Researcher: The target is a Cyclobacteriaceae bacterium protein of the nucleotidyl transferase AbiEii/AbiGii toxin family.

Target sequence: MSIFSLYHLEFLKALIQHGVKFLIIGGQAAIYYGVRRNTGDLDILVEPTRQNGEKLLLAFREMKLVVEDVKPEEFEQQLFLGLGFEPDAVDILSITPGVDFESAFRQSSVIEDSHVKLHIISLDDLIKNKEALNREGEKNLLDQYDVAVLRKINQQQK

Starting minibinder: NLFNGQGPIVYAMRADLSPEENTERIIRELERIIESLKNPKTEEERMLLALAKRMLAHFRRRLAAIRAAQ

Computed backbone of the complex, before any changes:
């Protein structure tokens, strides 16, 4: 059973077809590891290189998305791209606290979903990421809840 | 179309800009999109215009909230 909506799967397949290097992070990753809640967003972390940025922007063009003037080199800096609204929103980050992309990608969990290979941030890196986030309001409370649950799951697996 | 009827507009937020500055830039980009589509010729263009207007209303509310909190 897929943990992704059909719209999110179509987006992910398009990224893979264009050779975009990315990790599933955030709420979808938490659900994969056993957090029992819903999320409306797809959160992905992309490799923070000019070359990967070029691939992502080409994928957006092929998908006929209207994109603000974003240059490939901006992906080397902290950049957030938002696509759509709940329930099918996609949030794309180049840099996020507590995570080095190269290391996290090597340590990622690999799943096959809908005939595509997906990389999900590791349990350890997900906890590090959520602990390093200092978001406001309800998002911070949700991050704290997720960390508490994920730490218990991690202890049971060790 | 992968996103038929779903969020075809990608907006950016940059870490070196304030929330107000980011929101103002997004609003300007949406206004430009809306102007370019004032006479939509296809169903796809009509749907994109409707989405841009919804997004503009959202970000205008966000900007007002940001300014009220200052």
């Amino acid at each position: 059973m897929s943990i992704f909506s059909l719209y999110h799967l179509e987006f992910l397949k398009a990224l893979i077809q264009h050779g975009v290097k990315f990790l599933i992070i955030g709420g979808q990753a938490a659900i994969y590891y056993g957090v029992r809640r819903n999320t409306g967003d797809l959160d992905i972390l992309v490799e923070p290189t000019r070359q990967n940025g070029e691939k992502l922007l080409l994928a957006f063009r092929e998908m006929k998305l209207v994109v603000e003037d974003v240059k490939p080199e901006e992906f080397e800096q902290q950049l957030f791209l938002g696509l759509g609204f709940e329930p099918d929103a996609v949030d794309i980050l180049s840099i996020t606290p507590g995570v080095d992309f190269e290391s996290a990608f090597r340590q990622s969990s690999v799943i096959e979903d809908s005939h595509v290979k997906l990389h999900i941030i590791s349990l350890d890196d997900l906890i590090k990421n959520k602990e390093a986030l200092n978001r406001e309001g309800e998002k911070n409370l949700l991050d704290q809840y997720d960390v508490a649950v994920l730490r218990k799951i991690n202890q049971q697996q060790k | 179309n992968l996103f038929n009827g779903q969020g075809p507009i990608v907006y950016a937020m940059r870490a070196d800009l304030s929330p107000e500055e980011n929101t103002e830039r997004i609003i300007r980009e949406l206004e430009r999109i809306i102007e370019s589509l004032k006479n939509p010729k296809t169903e796809e263009e009509r749907m994109l215009l409707a989405l841009a207007k919804r997004m503009l209303a959202h970000f205008r509310r966000r900007l007002a909230a940001i300014r009220a909190a200052q």

Modeller: All structures and binding effects discussed here are predictions, not measurements.

Researcher: What does Gln6Ile/Met13Arg do to the binder?

Modeller: It ranks about the same, so the starting sequence remains the working design. Ile6 keeps glutamine's contact with target Tyr7 and adds target His8, Leu83 and Val90. Like methionine, Arg13 lies against target Phe80 and pairs with its backbone, a bond that needs no particular side chain.

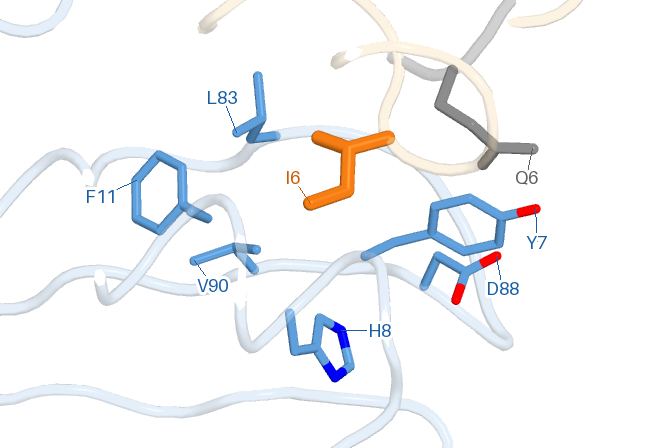
Gln6Ile near target Tyr7, His8, Leu83 and Val90, with the old side chain gray, the new one orange and target residues blue. Dashes in these pictures mark polar contacts in a single prediction; only those that persist from model to model count as bonds in the text.

Researcher: And Ala12Leu/Glu29Asp?

Modeller: The modelled interaction gets much weaker. On the binder's strand, Leu12 reaches target Leu79 and Leu81 but loses alanine's backbone hydrogen bond to target Glu68. Binder Arg14 loses its salt bridge to that glutamate, while Asp29 puts a negative charge beside it. Disruption around this acid may outweigh the added hydrophobic contact.

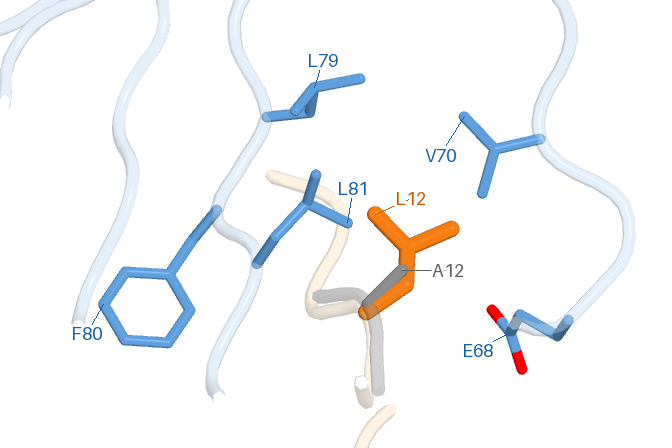
Ala12Leu among target Glu68, Leu79 and Leu81.

Researcher: How does Gln6Ala/Ile9Leu fare?

Modeller: This variant ranks lower. Ala6 gives up target Tyr7 and only grazes target Gly84. Leu9 settles against target Val66, which isoleucine merely brushed, but binder Ile33 loses its contact there. Either loop edit could be responsible.

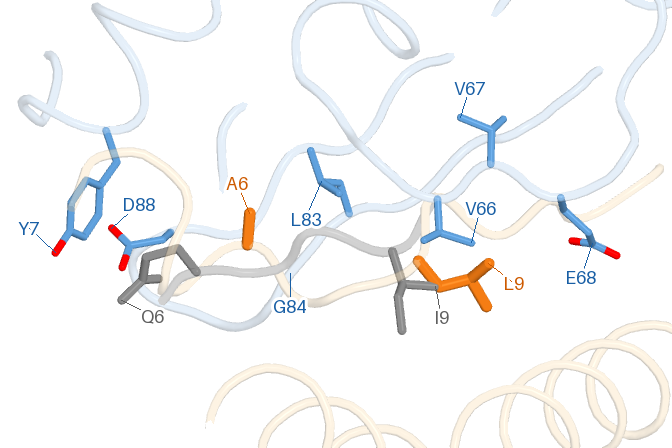
Gln6Ala/Ile9Leu with target Tyr7, Val66 and Gly84.

Researcher: What about Tyr11Lys/Arg54Gln?

Modeller: It ranks far lower, and the binder cannot be placed reliably. Tyr11 originally covers target Phe80 and Gly82, whereas Arg54 only skims target Phe85. Losing the aromatic ring is the likelier cause, though the edits are not separated.

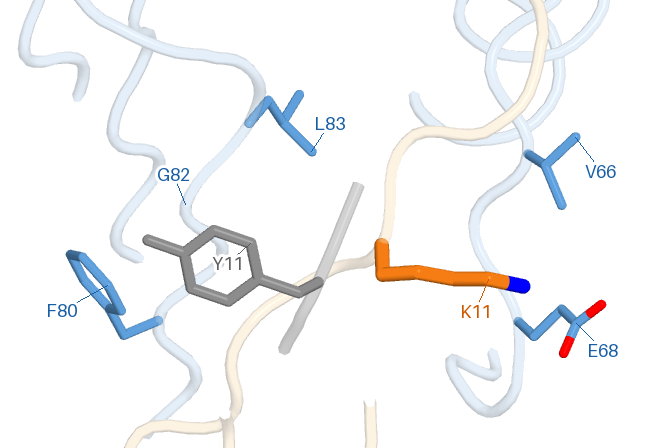
Tyr11Lys with target Phe80 and Gly82.

Researcher: What happens with Gly7His/Val10Trp?

Modeller: The modelled interaction becomes far weaker. Val10 sits in a hydrophobic patch formed by target Phe60, Leu65, Val67, Leu81 and Leu83. Tryptophan touches all these and more, while His7 finds no stable partner. The contacts don't explain the drop, although the large ring may fit poorly.

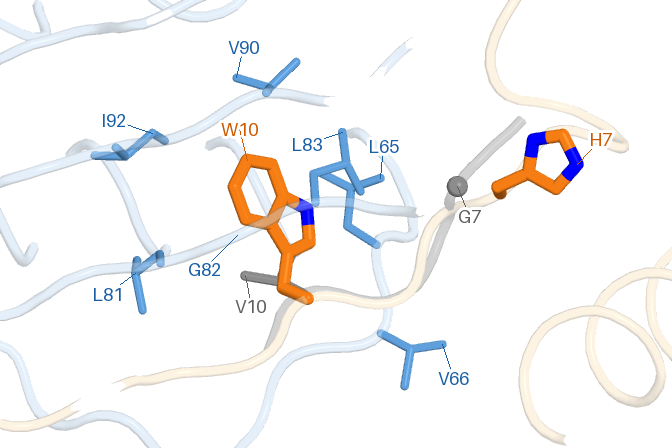
Gly7His/Val10Trp near target Leu65, Leu81, Leu83 and Ile92.

Researcher: And Leu2Phe/Met55Phe?

Modeller: That ranks lower. Phe2 rests on target Glu10 and Met63, which leucine hardly reaches, and Phe55, on the second helix, adds target Gly84 to methionine's contact with target Phe85. These gains leave the decline unexplained.

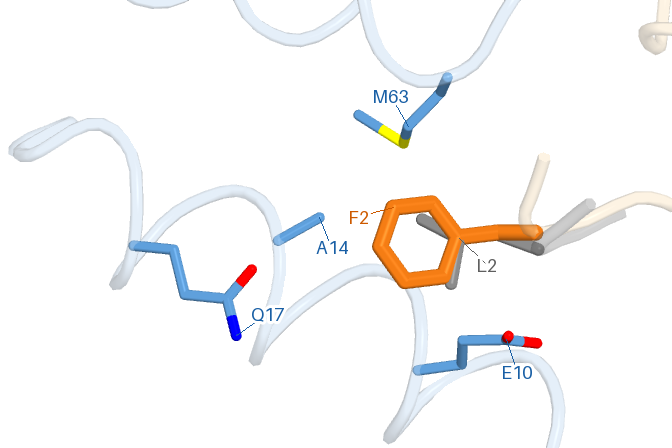
Leu2Phe beside target Glu10 and Met63.

Researcher: How about Val10Ser/Ala12Trp?

Modeller: The variant ranks much lower, with no dependable binding arrangement. Ser10 offers a small polar group to the target's hydrophobic patch, and Trp12 needs far more room than alanine beside target Glu68. Either could unsettle the interface.

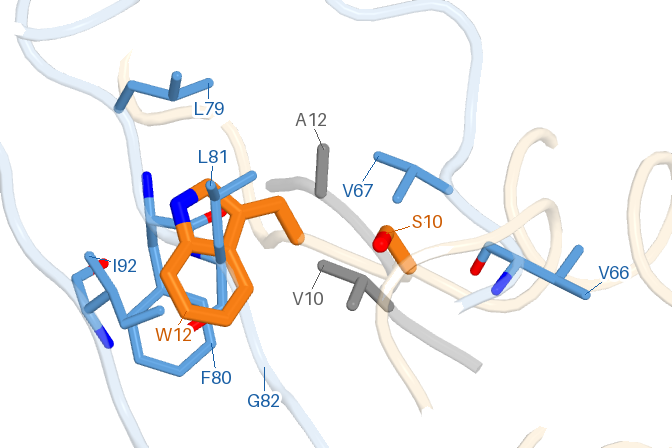
Val10Ser/Ala12Trp laid onto the earlier design's pose, near target Val67, Leu79 and Leu81.

Researcher: What does Gly7Tyr/Ala12Val do?

Modeller: The modelled interaction gets stronger, and this becomes the working design. Val12 keeps alanine's packing against target Glu68 and adds target Val70, Leu79 and Leu81. Its compact, branched side chain suits a strand and plausibly fills this hydrophobic space. Binder Tyr7 meets target Lys64, where glycine made only glancing contacts nearby, so either edit may contribute.

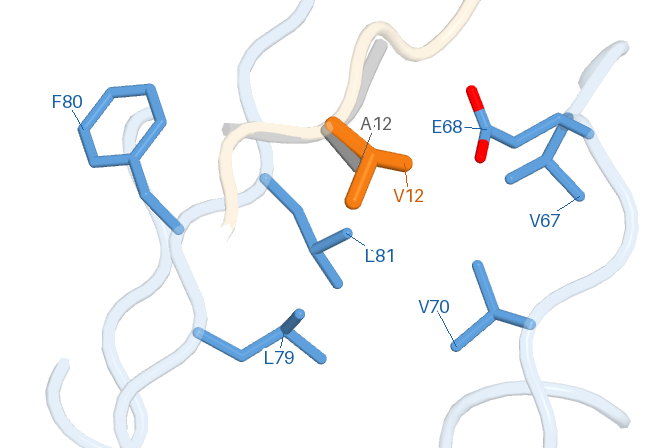
Ala12Val among target Glu68, Val70, Leu79 and Leu81.

Researcher: And Phe3Leu/Asn4Gly?

Modeller: The ranking is essentially unchanged, so neither edit is kept. Phe3 touches target Asp88 in the working design, while Leu3 meets target Met63. Position 4 goes from no lasting contact to brushing target Tyr7. This loop segment seems tolerant.

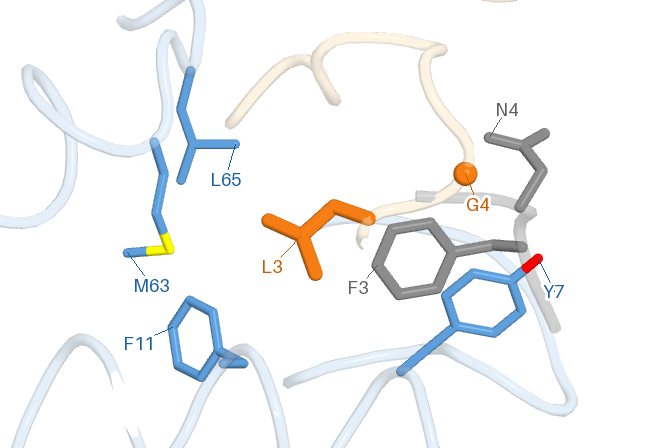
Phe3Leu/Asn4Gly near target Tyr7 and Met63, with the old binder laid onto the new pose.

Researcher: What comes of Glu29Phe/Leu51Tyr?

Modeller: It ranks higher, and both edits enter the working design. On the first helix, Glu29 holds a like charge near target Glu68; phenylalanine removes that likely repulsion and spreads across target Val66, Val67 and Glu68. Tyr51 retains leucine's contact with target Phe85 and adds a hydrogen bond to the backbone of target Gly84.

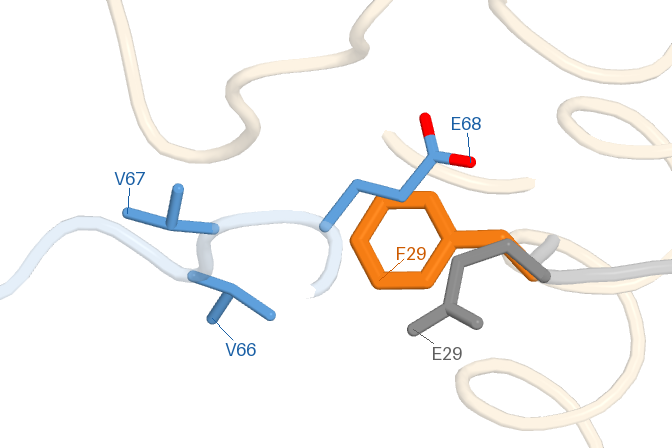
Glu29Phe beside target Val66, Val67 and Glu68.

Researcher: How does Tyr7Glu/Phe29Gln compare?

Modeller: The modelled interaction weakens. In the working design, binder Tyr7 now nestles among target Tyr7, Leu83, Gly84, Asp88 and Val90; glutamate holds none of them. Gln29 only grazes the stretch that phenylalanine covers. Either lost ring could matter.

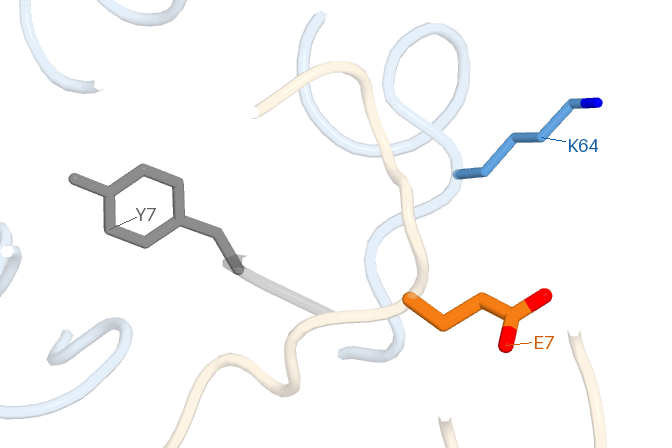
Tyr7Glu with target Lys64, the old binder superimposed on the new pose.

Researcher: And Leu2Phe/Gln6Lys?

Modeller: It ranks about level and is not kept. Phe2 reaches target Glu62 and Met63, whereas leucine has no steady partner. Lys6 preserves the contact with target Tyr7 and forms a salt bridge to target Asp88. Such charge pairs often yield little because water competes for them.

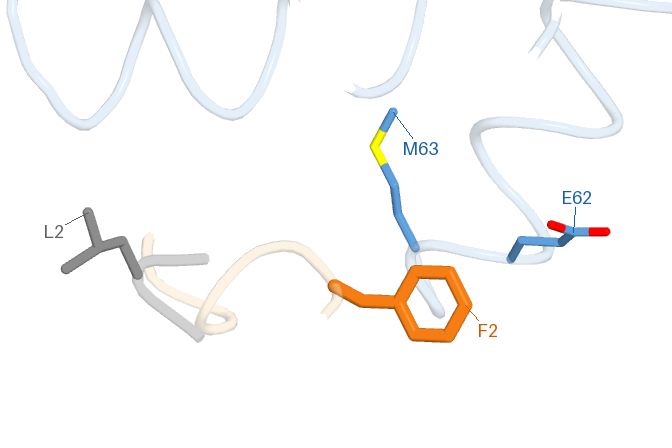
Leu2Phe near target Glu62 and Met63, with the old binder laid onto the new pose.

Researcher: What about Tyr7Gly/Tyr51Ala?

Modeller: The modelled interaction stays much the same, and the working design keeps both tyrosines. Gly7 loses nearly all the ring's contacts, and Ala51 lets go of target Gly84 and Phe85. Neither tyrosine appears essential, which indirectly points to binder Val12 and Phe29 for the earlier gains.

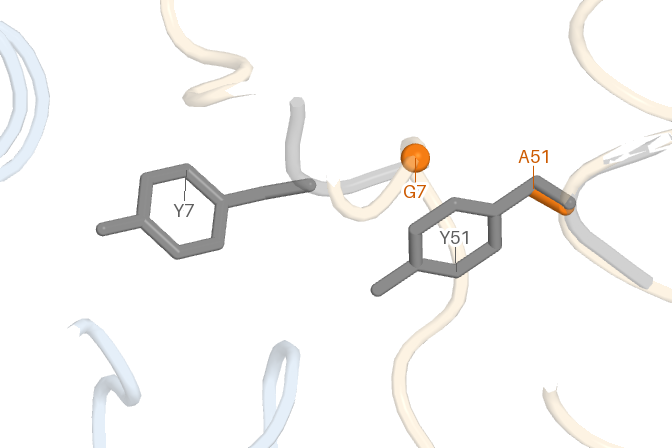
Tyr7Gly/Tyr51Ala with the old binder laid onto the new pose and no target residue close enough to draw.

Researcher: What happens with Tyr11Glu/Phe29Pro?

Modeller: This ranks far lower. Glu11 keeps the backbone bond to target Gly82 but loses target Phe80. Pro29 retains only target Glu68 and may distort its helix, while binder Val10 and Val12 lose their backbone hydrogen bonds to that glutamate. Both variants replacing Tyr11 fall sharply, suggesting its ring matters, though each carries another edit.

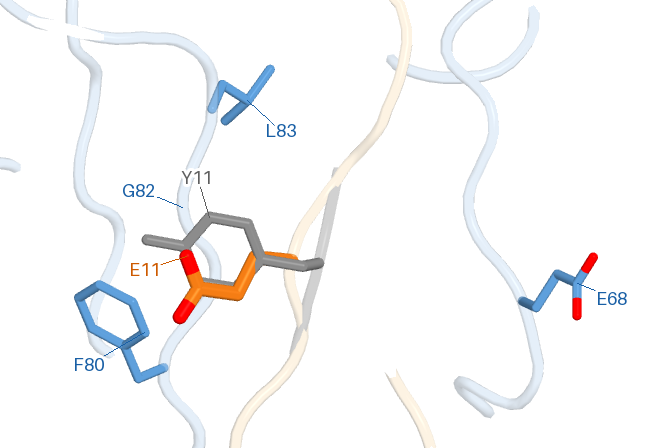
Tyr11Glu beside target Phe80 and Gly82.

Researcher: And Tyr7Met/Arg14Leu?

Modeller: The modelled interaction gets weaker. Met7 keeps part of tyrosine's footprint, on target Leu83 and Asp88. Leu14 cannot make arginine's salt bridge to target Glu74 or its hydrogen bond to the backbone of target Asp69. Since position 7 tolerates glycine in another variant, losing arginine is the more plausible cause.

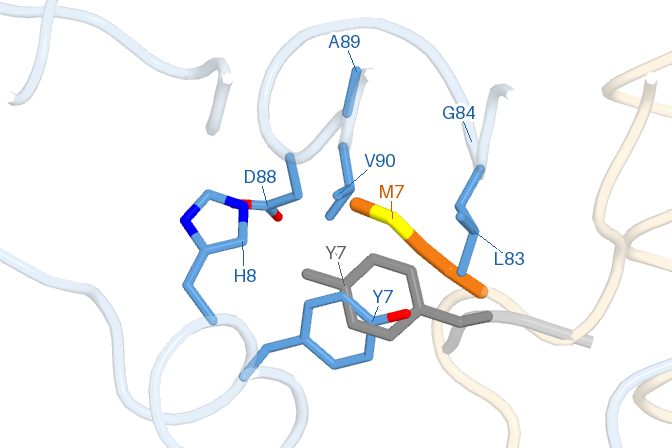
Tyr7Met near target Leu83, Asp88 and Val90.

Researcher: How does Pro8Tyr/Arg25His fare?

Modeller: It ranks higher and becomes the working design. His25, on the first helix, hydrogen-bonds to target Glu68, which arginine scarcely reaches. Tyr8 keeps proline's backbone bond to target Val66. The new bond may explain the gain, but a change in loop flexibility could also contribute.

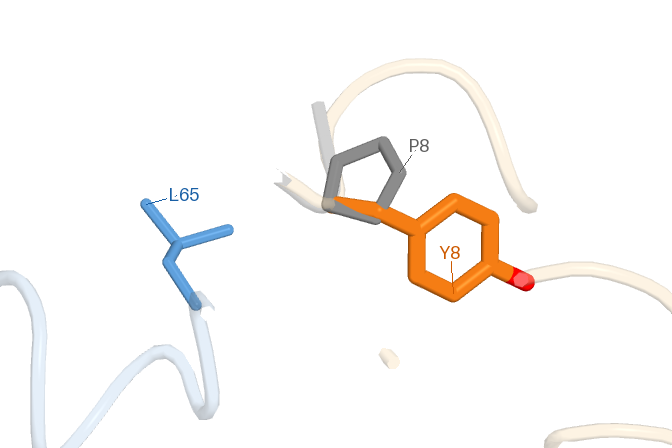
Pro8Tyr beside target Leu65.

Researcher: What does Tyr8Pro/Val12Ala do?

Modeller: The variant ranks lower. Pro8 preserves the backbone bond to target Val66, but Ala12 loses valine's contacts with target Val70 and Leu81, and binder Val10 also leaves that leucine. This supports valine at position 12 without isolating it.

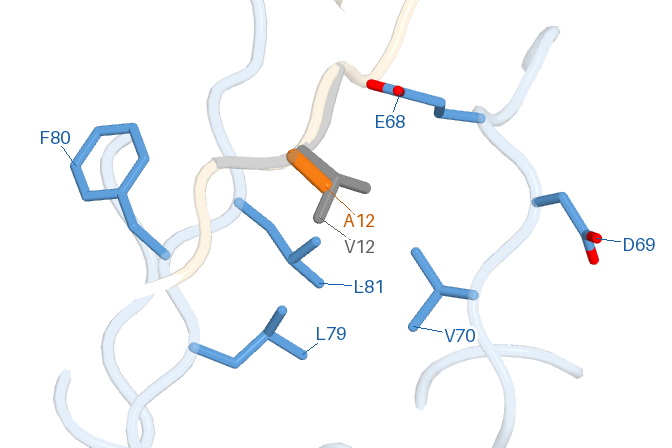
Val12Ala among target Glu68, Val70 and Leu81.

Researcher: Which design is best overall?

Modeller: The one carrying Gly7Tyr/Pro8Tyr/Ala12Val/Arg25His/Glu29Phe/Leu51Tyr. It ranks far higher than the start, and its interface is confidently predicted.

Final sequence: NLFNGQYYIVYVMRADLSPEENTEHIIRFLERIIESLKNPKTEEERMLLAYAKRMLAHFRRRLAAIRAAQ

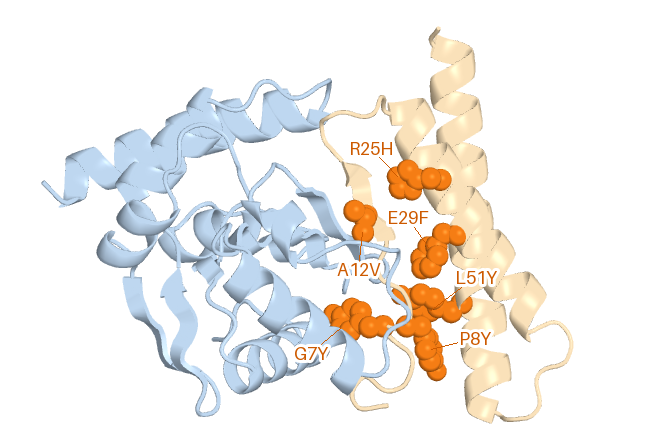
The final complex, with the target pale blue, the binder pale orange and side chains that differ from the start as orange spheres.

Researcher: What does this target want from a binder?

Modeller: The predictions favor a loop and strand, at binder positions 8 to 13, whose backbone hydrogen-bonds to target Val66, Glu68, Phe80 and Gly82. They favor compact hydrophobic side chains at 10 and 12, valine in both cases, an aromatic ring at 11 over target Phe80, and arginine at 14 facing target Glu74. On the first helix, they favor phenylalanine at 29 and possibly a hydrogen-bonding partner for target Glu68 at 25. Because the edits come in pairs, these preferences are inferences.

Lower-ranking variants suggest avoiding serine or tryptophan at binder position 10, side chains larger than valine at 12, charges at 11, and acids or proline at 29. Extra contacts from positions 2, 6, 7 and 51 bring no clear predicted benefit, so fit along the central stretch appears to matter more than touching more of the target.